# Shaping a nanobody against tRNA-specific adenosine deaminase

Target, tRNA-specific adenosine deaminase from Pseudomonadota: MARRMTVADDDLLLLRETIRIASEAREAGNHPFGALLASADGSVLLTSGNTYLEDRGTGHAELNVARAAARAYEPEFLATCTLYTSVEPCSMCAGSVYWAGIGRLVYGMPEARLGELTGSNPENLTMSLPCRQVLAAGQRQVKVEGPFPELEDEIAEAHKGFW

Starting nanobody: AVQLQASGGGFVQPGGSLRLSCAASGFKYRIYIMGWFRQAPGKEREFVSAINSILGKTYYADSVKGRFTISRDNSKNTVYLQMNSLRAEDTATYYCAAIPPYNVGSESSVYWGQGTQVTVSS

Computed backbone of the complex, before any changes:
Amino acid sequence: MARRMTVADDDLLLLRETIRIASEAREAGNHPFGALLASADGSVLLTSGNTYLEDRGTGHAELNVARAAARAYEPEFLATCTLYTSVEPCSMCAGSVYWAGIGRLVYGMPEARLGELTGSNPENLTMSLPCRQVLAAGQRQVKVEGPFPELEDEIAEAHKGFW
Amino acid sequence: AVQLQASGGGFVQPGGSLRLSCAASGFKYRIYIMGWFRQAPGKEREFVSAINSILGKTYYADSVKGRFTISRDNSKNTVYLQMNSLRAEDTATYYCAAIPPYNVGSESSVYWGQGTQVTVSS
Repeated sequence: MARRMTVADDDLLLLRETIRIASEAREAGNHPFGALLASADGSVLLTSGNTYLEDRGTGHAELNVARAAARAYEPEFLATCTLYTSVEPCSMCAGSVYWAGIGRLVYGMPEARLGELTGSNPENLTMSLPCRQVLAAGQRQVKVEGPFPELEDEIAEAHKGFW
Repeated sequence: AVQLQASGGGFVQPGGSLRLSCAASGFKYRIYIMGWFRQAPGKEREFVSAINSILGKTYYADSVKGRFTISRDNSKNTVYLQMNSLRAEDTATYYCAAIPPYNVGSESSVYWGQGTQVTVSS
């Protein structure tokens, strides 16, 4: 083997941490979603779960992280950072990643699978606009990694019985 | 209440070893970065070492690289600093630090322990 440690291995570890954040959000009564911002060396800089109880429909984990990141860091630094999130971001959250200047987005479970779990629940009427389409429409490039099939069942477990 | 309980300081001869420990408790969220700073009398507090809990990555000041090793207990929220080949210049009060992630609705801040004295002398 030419290498034992890769960016993909780090991505899996950090994505698993977003699953723990999602579970914590659920325990608090919010929707089971988690996100974090990491620097290029994998240091966790910011975390957030869903904040529906306080913020309602815009209280998405990714938006919370991206908004806090934009306030805390310069765009040149954020261009080297990665936002990790448990579920594929919706168009609102993809836009927030773009406007914050975050250079890389990594997600675990696809939105299509989320839609199967949530159905017609009025608290999460999902959109059908892939984050890759949103980000491809911008003048600045954002690298996107996902889904990670090996994590989908772990992510889905936090949603079991919730919707 | 948030607490950082540091221990393991003491007197040691040059070339000797000490092991510092720091246990963190009372945090409402996971601590991803813990580490050590030190301050000698009349000097500024300086970075010594830190560890990333998720990836296990370690960081060292140049002055201690190769002599000090930071590690974290598998049960989390406890860090150790193994200090070998101690020199008189390592004499200082050593402070444990915990750096929580910046959360929505709160400002991120470094939490400091009370410090433990390390004295390297003949």

The site on the target includes helical residues from D10 to I21, a loop and strand from D41 to S48, and nearby T51, E54, D55, N64, V65 and A68.

Every structure and binding effect described here is computed, not measured. Each design is compared with its parent, the best design so far. The starting nanobody has no reliably predicted pose.

## L to Y at position 55

What does an aromatic ring do here in CDR2?

Prediction: The design comes out behind and is dropped. Neither it nor the parent docks convincingly, so contacts cannot explain why.

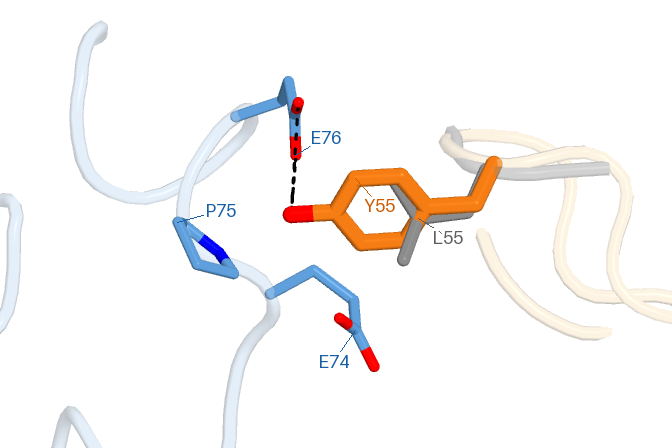
L to Y at position 55 near target E74, P75 and E76, with the parent overlaid on the new pose (old side chain gray, new orange, target residues blue). Here and below, any dashes link polar atoms that lie close in one sampled model; the description keeps to bonds found in a majority of the models.

## Y to V at position 32, Y to L at position 102

How do aliphatic replacements for tyrosines in CDR1 and CDR3 fare?

Prediction: A weaker binder is expected, and the parent stays. The pose remains too uncertain to suggest a cause.

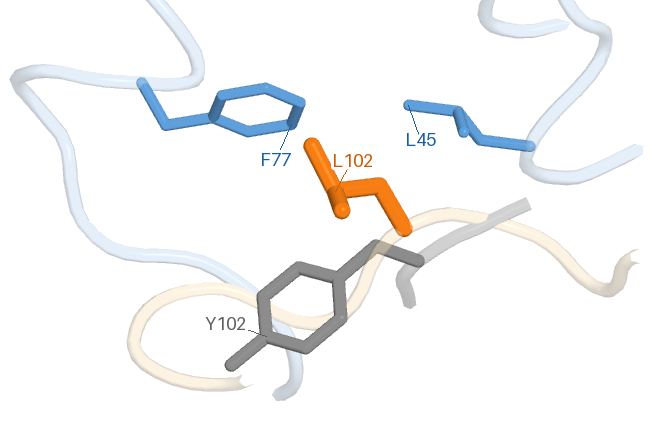
Y to L at position 102 near target L45 and F77, with the parent overlaid on the new pose.

## R to Q at position 30, P to Y at position 101

What if CDR1 loses a charge and CDR3 a proline?

Prediction: This pair comes out behind and is discarded, again without a dependable pose to interpret.

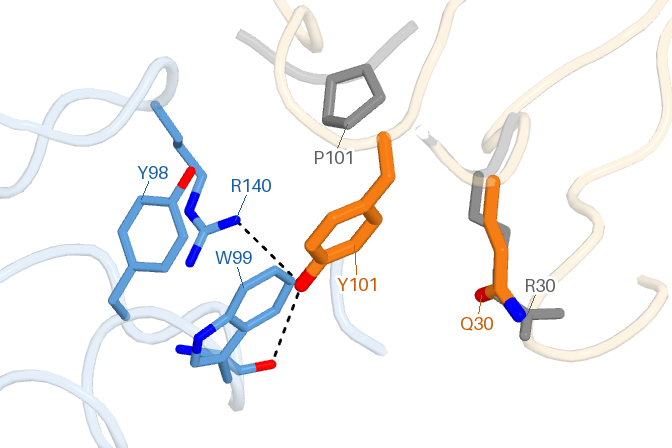
Q30 and Y101 near target Y98, W99 and R140, with the parent overlaid on the new pose.

## G to R at position 105

What does a long, positive side chain do in CDR3?

Prediction: The design is expected to be a stronger binder and becomes the parent. A credible pose emerges, with R105 lying against target T51 and forming a salt bridge to target E54. Pairing with this acidic spot plausibly anchors the loop.

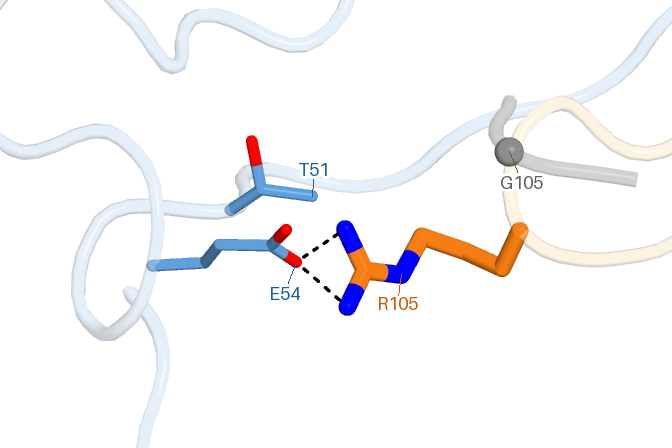
G to R at position 105, with target T51 and E54.

## R to G at position 30

What follows from removing this CDR1 side chain?

Prediction: The design falls far behind and is dropped. The parent's R30 rests against target E17 and R20, forming a salt bridge with E17 despite the like charge of R20. With glycine the pose becomes uncertain, suggesting that these contacts outweigh the repulsion.

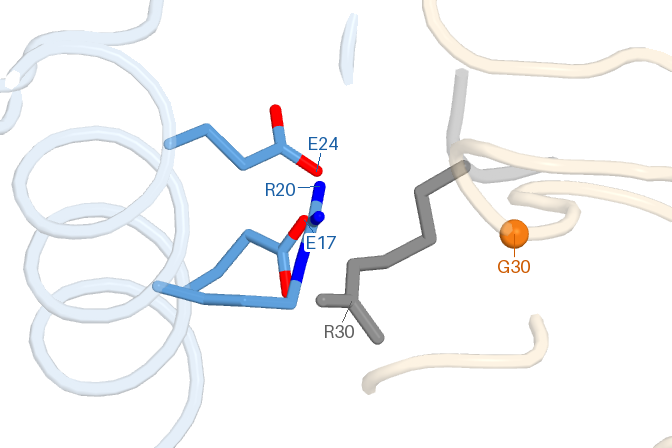
R to G at position 30, with target E17, R20 and E24.

## R to Y at position 30, R to S at position 105

How do hydroxyl-bearing residues compare with these arginines?

Prediction: Much weaker binding is expected, so the parent stays. Neither replacement can form the salt bridges to target E17 and E54, and no clear pose remains. Each change's share is unknown.

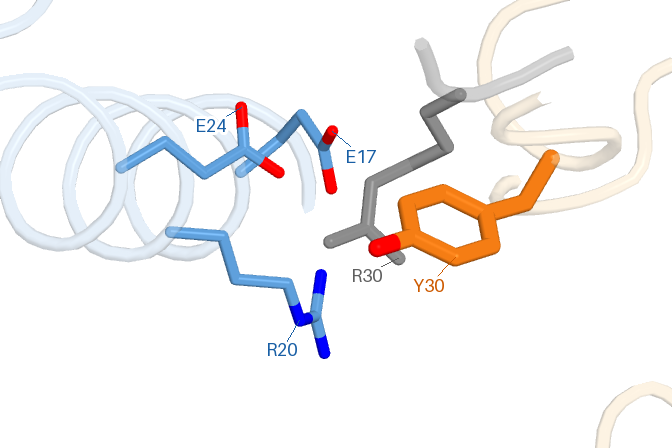
R to Y at position 30, overlaid on the parent's pose near target E17, R20 and E24.

## K to N at position 57, N to H at position 103

What comes of these polar swaps in CDR2 and CDR3?

Prediction: The design comes out far behind and is set aside. In the parent, K57 forms a salt bridge with target D10 and a hydrogen bond to the target's D41 backbone, while N103 hydrogen-bonds to target T47. The new design has no settled pose. Short, neutral asparagine probably cannot replace lysine, though histidine may also contribute.

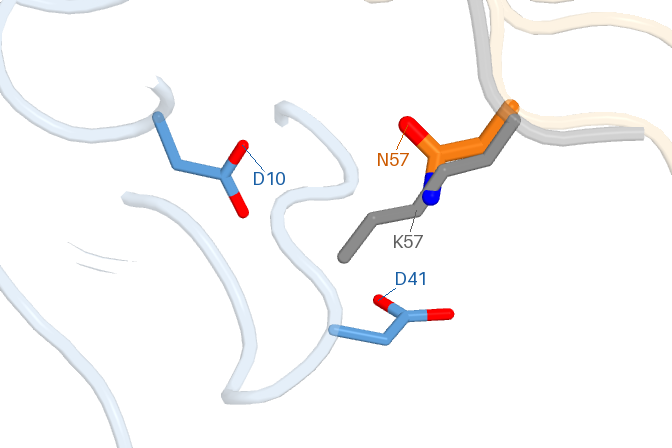
K to N at position 57, overlaid on the parent's pose near target D10 and D41.

## Y to N at position 102, N to G at position 103

What happens when these CDR3 neighbors shrink?

Prediction: The design comes out about level, and the parent is kept. Like tyrosine, N102 touches target L46 and pairs backbone to backbone with target L45. Both positions lose their hydrogen bonds to target T47, but binder P101 now leans against it, perhaps compensating.

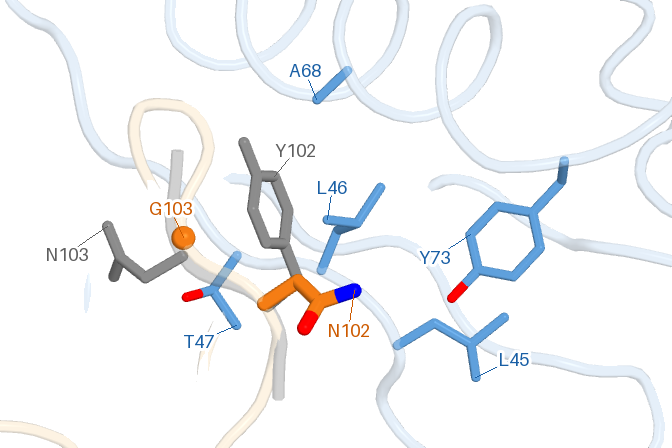
The new N102 and G103, with target L45, L46, T47, A68 and Y73.

## I to A at position 33, P to G at position 101

How do smaller residues in CDR1 and CDR3 fare?

Prediction: They come out ahead, and both carry forward. Position 33 has no lasting target contact before or after, and G101 gives up proline's contact with target V44, so contacts do not explain the gain. A more flexible CDR3 may fit the target strand better.

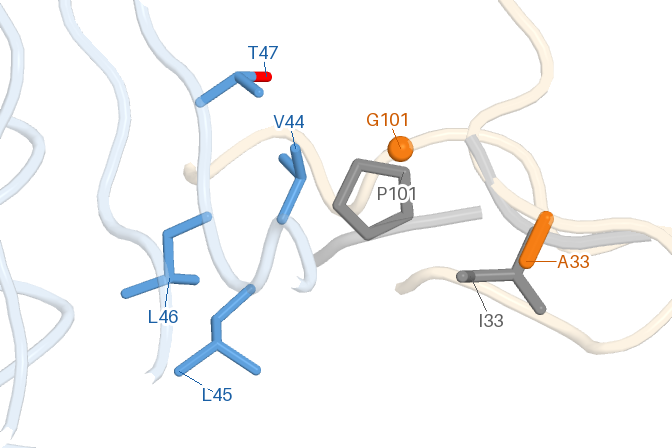
The new A33 and G101, with target V44 through T47.

## Y to G at position 102, S to A at position 106

What if CDR3 sheds a ring and a serine hydroxyl?

Prediction: A stronger binder is expected, making this the parent. G102 loses tyrosine's contact with target L46 but keeps the backbone hydrogen bond to target T47. Neither residue at 106 steadily touches the target. Backbone pairing seems to matter more than bulk at 102, though either change could supply the gain.

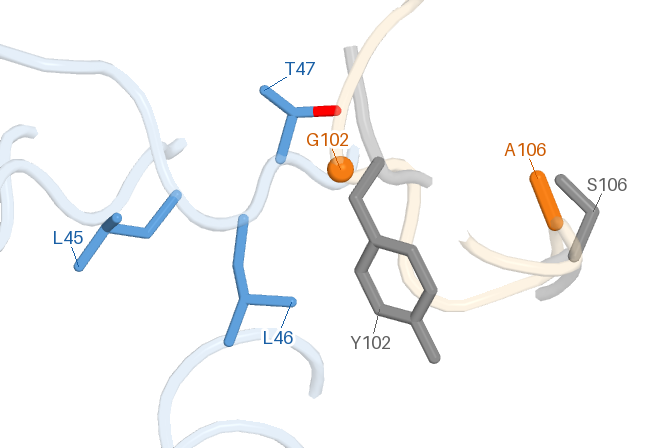
The new G102 and A106, with target L45, L46 and T47.

## R to I at position 30

How does a branched hydrophobic residue serve here in CDR1?

Prediction: It comes out far behind and is rejected. I30 still touches target R20 but loses both the packing and the salt bridge with target E17. As with glycine, relief from repulsion apparently cannot repay that loss.

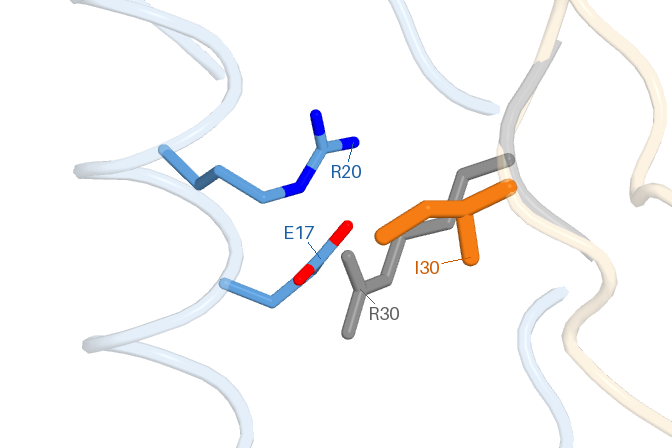
R to I at position 30, with target E17 and R20.

## S to T at position 53, N to D at position 103

What do an extra methyl in CDR2 and an acid in CDR3 do?

Prediction: The design is expected to be a stronger binder, and both changes are kept. N103 only grazes target T47 in the parent, whereas D103 makes a backbone hydrogen bond to it. Position 53 still lacks steady contact, and binder Y32 gains a hydrogen bond to target R20. The benefit may reflect subtle repositioning by either change.

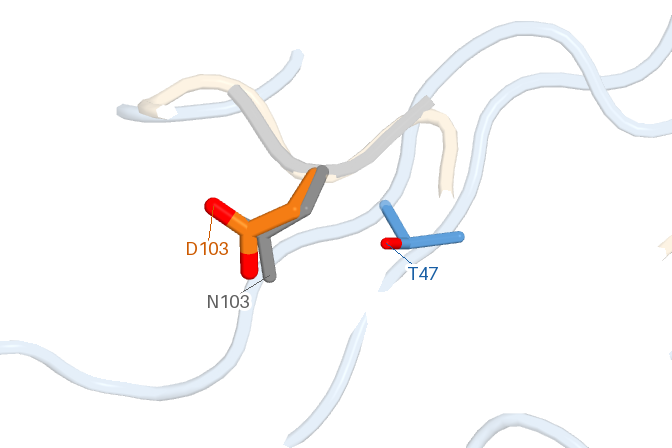
N to D at position 103, with target T47.

## K to R at position 57, I to S at position 99

What if CDR2 takes a larger positive group while CDR3 becomes more polar?

Prediction: The design comes out behind, so the parent stands. R57 keeps lysine's bonds to target D10 and D41, and position 99 has no steady target contact either way. Yet CDR3 shifts: G102 pairs with target V44 instead of T47, D103 loses target T47, V104 leaves target L46, and R105 gains a salt bridge to target D41. Isoleucine may support the loop from within.

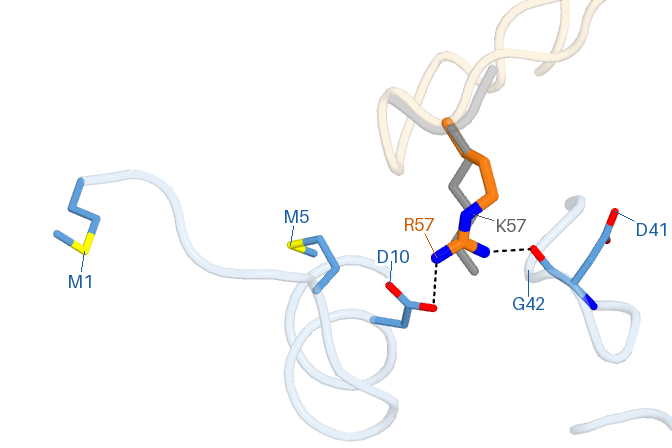
K to R at position 57, with target M1, M5, D10, D41 and G42.

## K to R at position 57, V to L at position 110

How does the same arginine fare with a different CDR3 partner?

Prediction: Binding is expected to be about unchanged, and the parent remains. R57 again holds target D10 and D41, while neither residue at 110 steadily engages the target. Arginine thus appears tolerated, which points to S99 as the likelier cause of the previous setback.

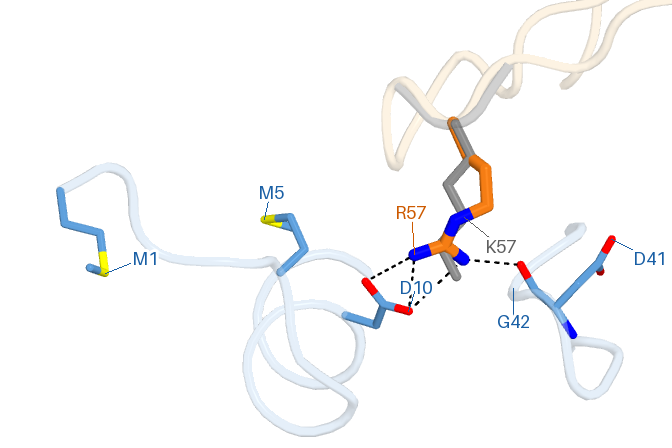
K to R at position 57, near target D10, D41 and G42.

## Y to F at position 32, G to K at position 102

What if CDR1 loses a hydroxyl and CDR3 gains a lysine?

Prediction: This design is expected to be a much weaker binder and is dropped. F32 still sits against target E17, V44 and T47 but cannot make tyrosine's hydrogen bonds to target E17 and R20. K102 keeps the backbone bond to target T47, while binder I54 loses contact with target L14. The missing hydroxyl is a plausible cause, though lysine's bulk or charge may also matter.

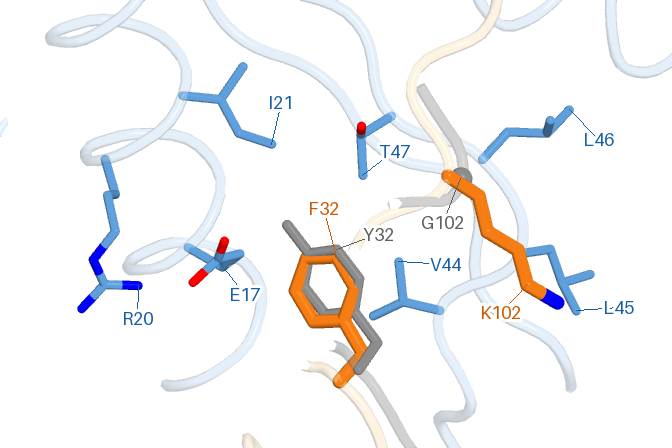
The new F32 and K102, with target E17, R20, I21 and V44 through T47.

## The resulting design

The best design carries A33, T53, G101, G102, D103, R105 and A106. It comes out far ahead of the start in the prediction, with a confidently modelled interface.

Final sequence: AVQLQASGGGFVQPGGSLRLSCAASGFKYRIYAMGWFRQAPGKEREFVSAINTILGKTYYADSVKGRFTISRDNSKNTVYLQMNSLRAEDTATYYCAAIPGGDVRAESSVYWGQGTQVTVSS

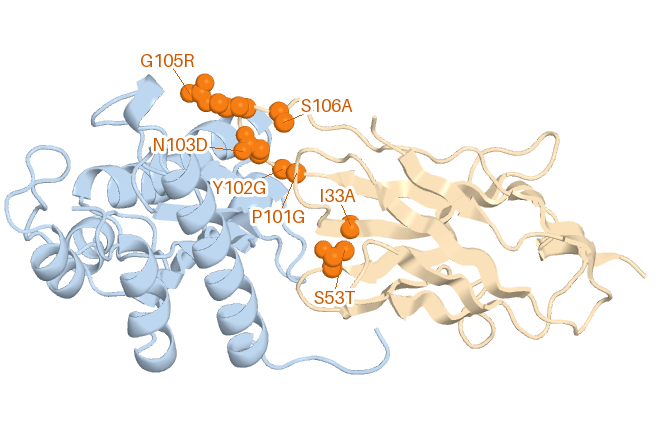
The final complex, with the target pale blue, the binder pale orange and changed side chains as orange spheres.

## What this target wants

The predictions favor long, positive binder side chains facing the target's acids: R30 at E17, lysine or arginine at 57 beside D10, and R105 at E54 and D55. They also favor tyrosine at 32, offering both a ring for packing and hydrogen bonds to target E17 and R20.

In the modelled CDR2, hydrophobic I54 and L55 cover target L13 and L14, while N52 and Y59 hydrogen-bond to the target loop at G42 and D41. In CDR3, positions 102 to 104 make backbone hydrogen bonds with target T47, and V104 nestles among target L46, S48, N64 and A68. Glycines at 101 and 102 and aspartate at 103 suit this arrangement, though none is tested alone.

The predictions argue against uncharged replacements at binder position 30. Less certainly, since these changes come in pairs, they discourage removing the charge at 57 or 105, losing the Y32 hydroxyl, or placing serine at 99.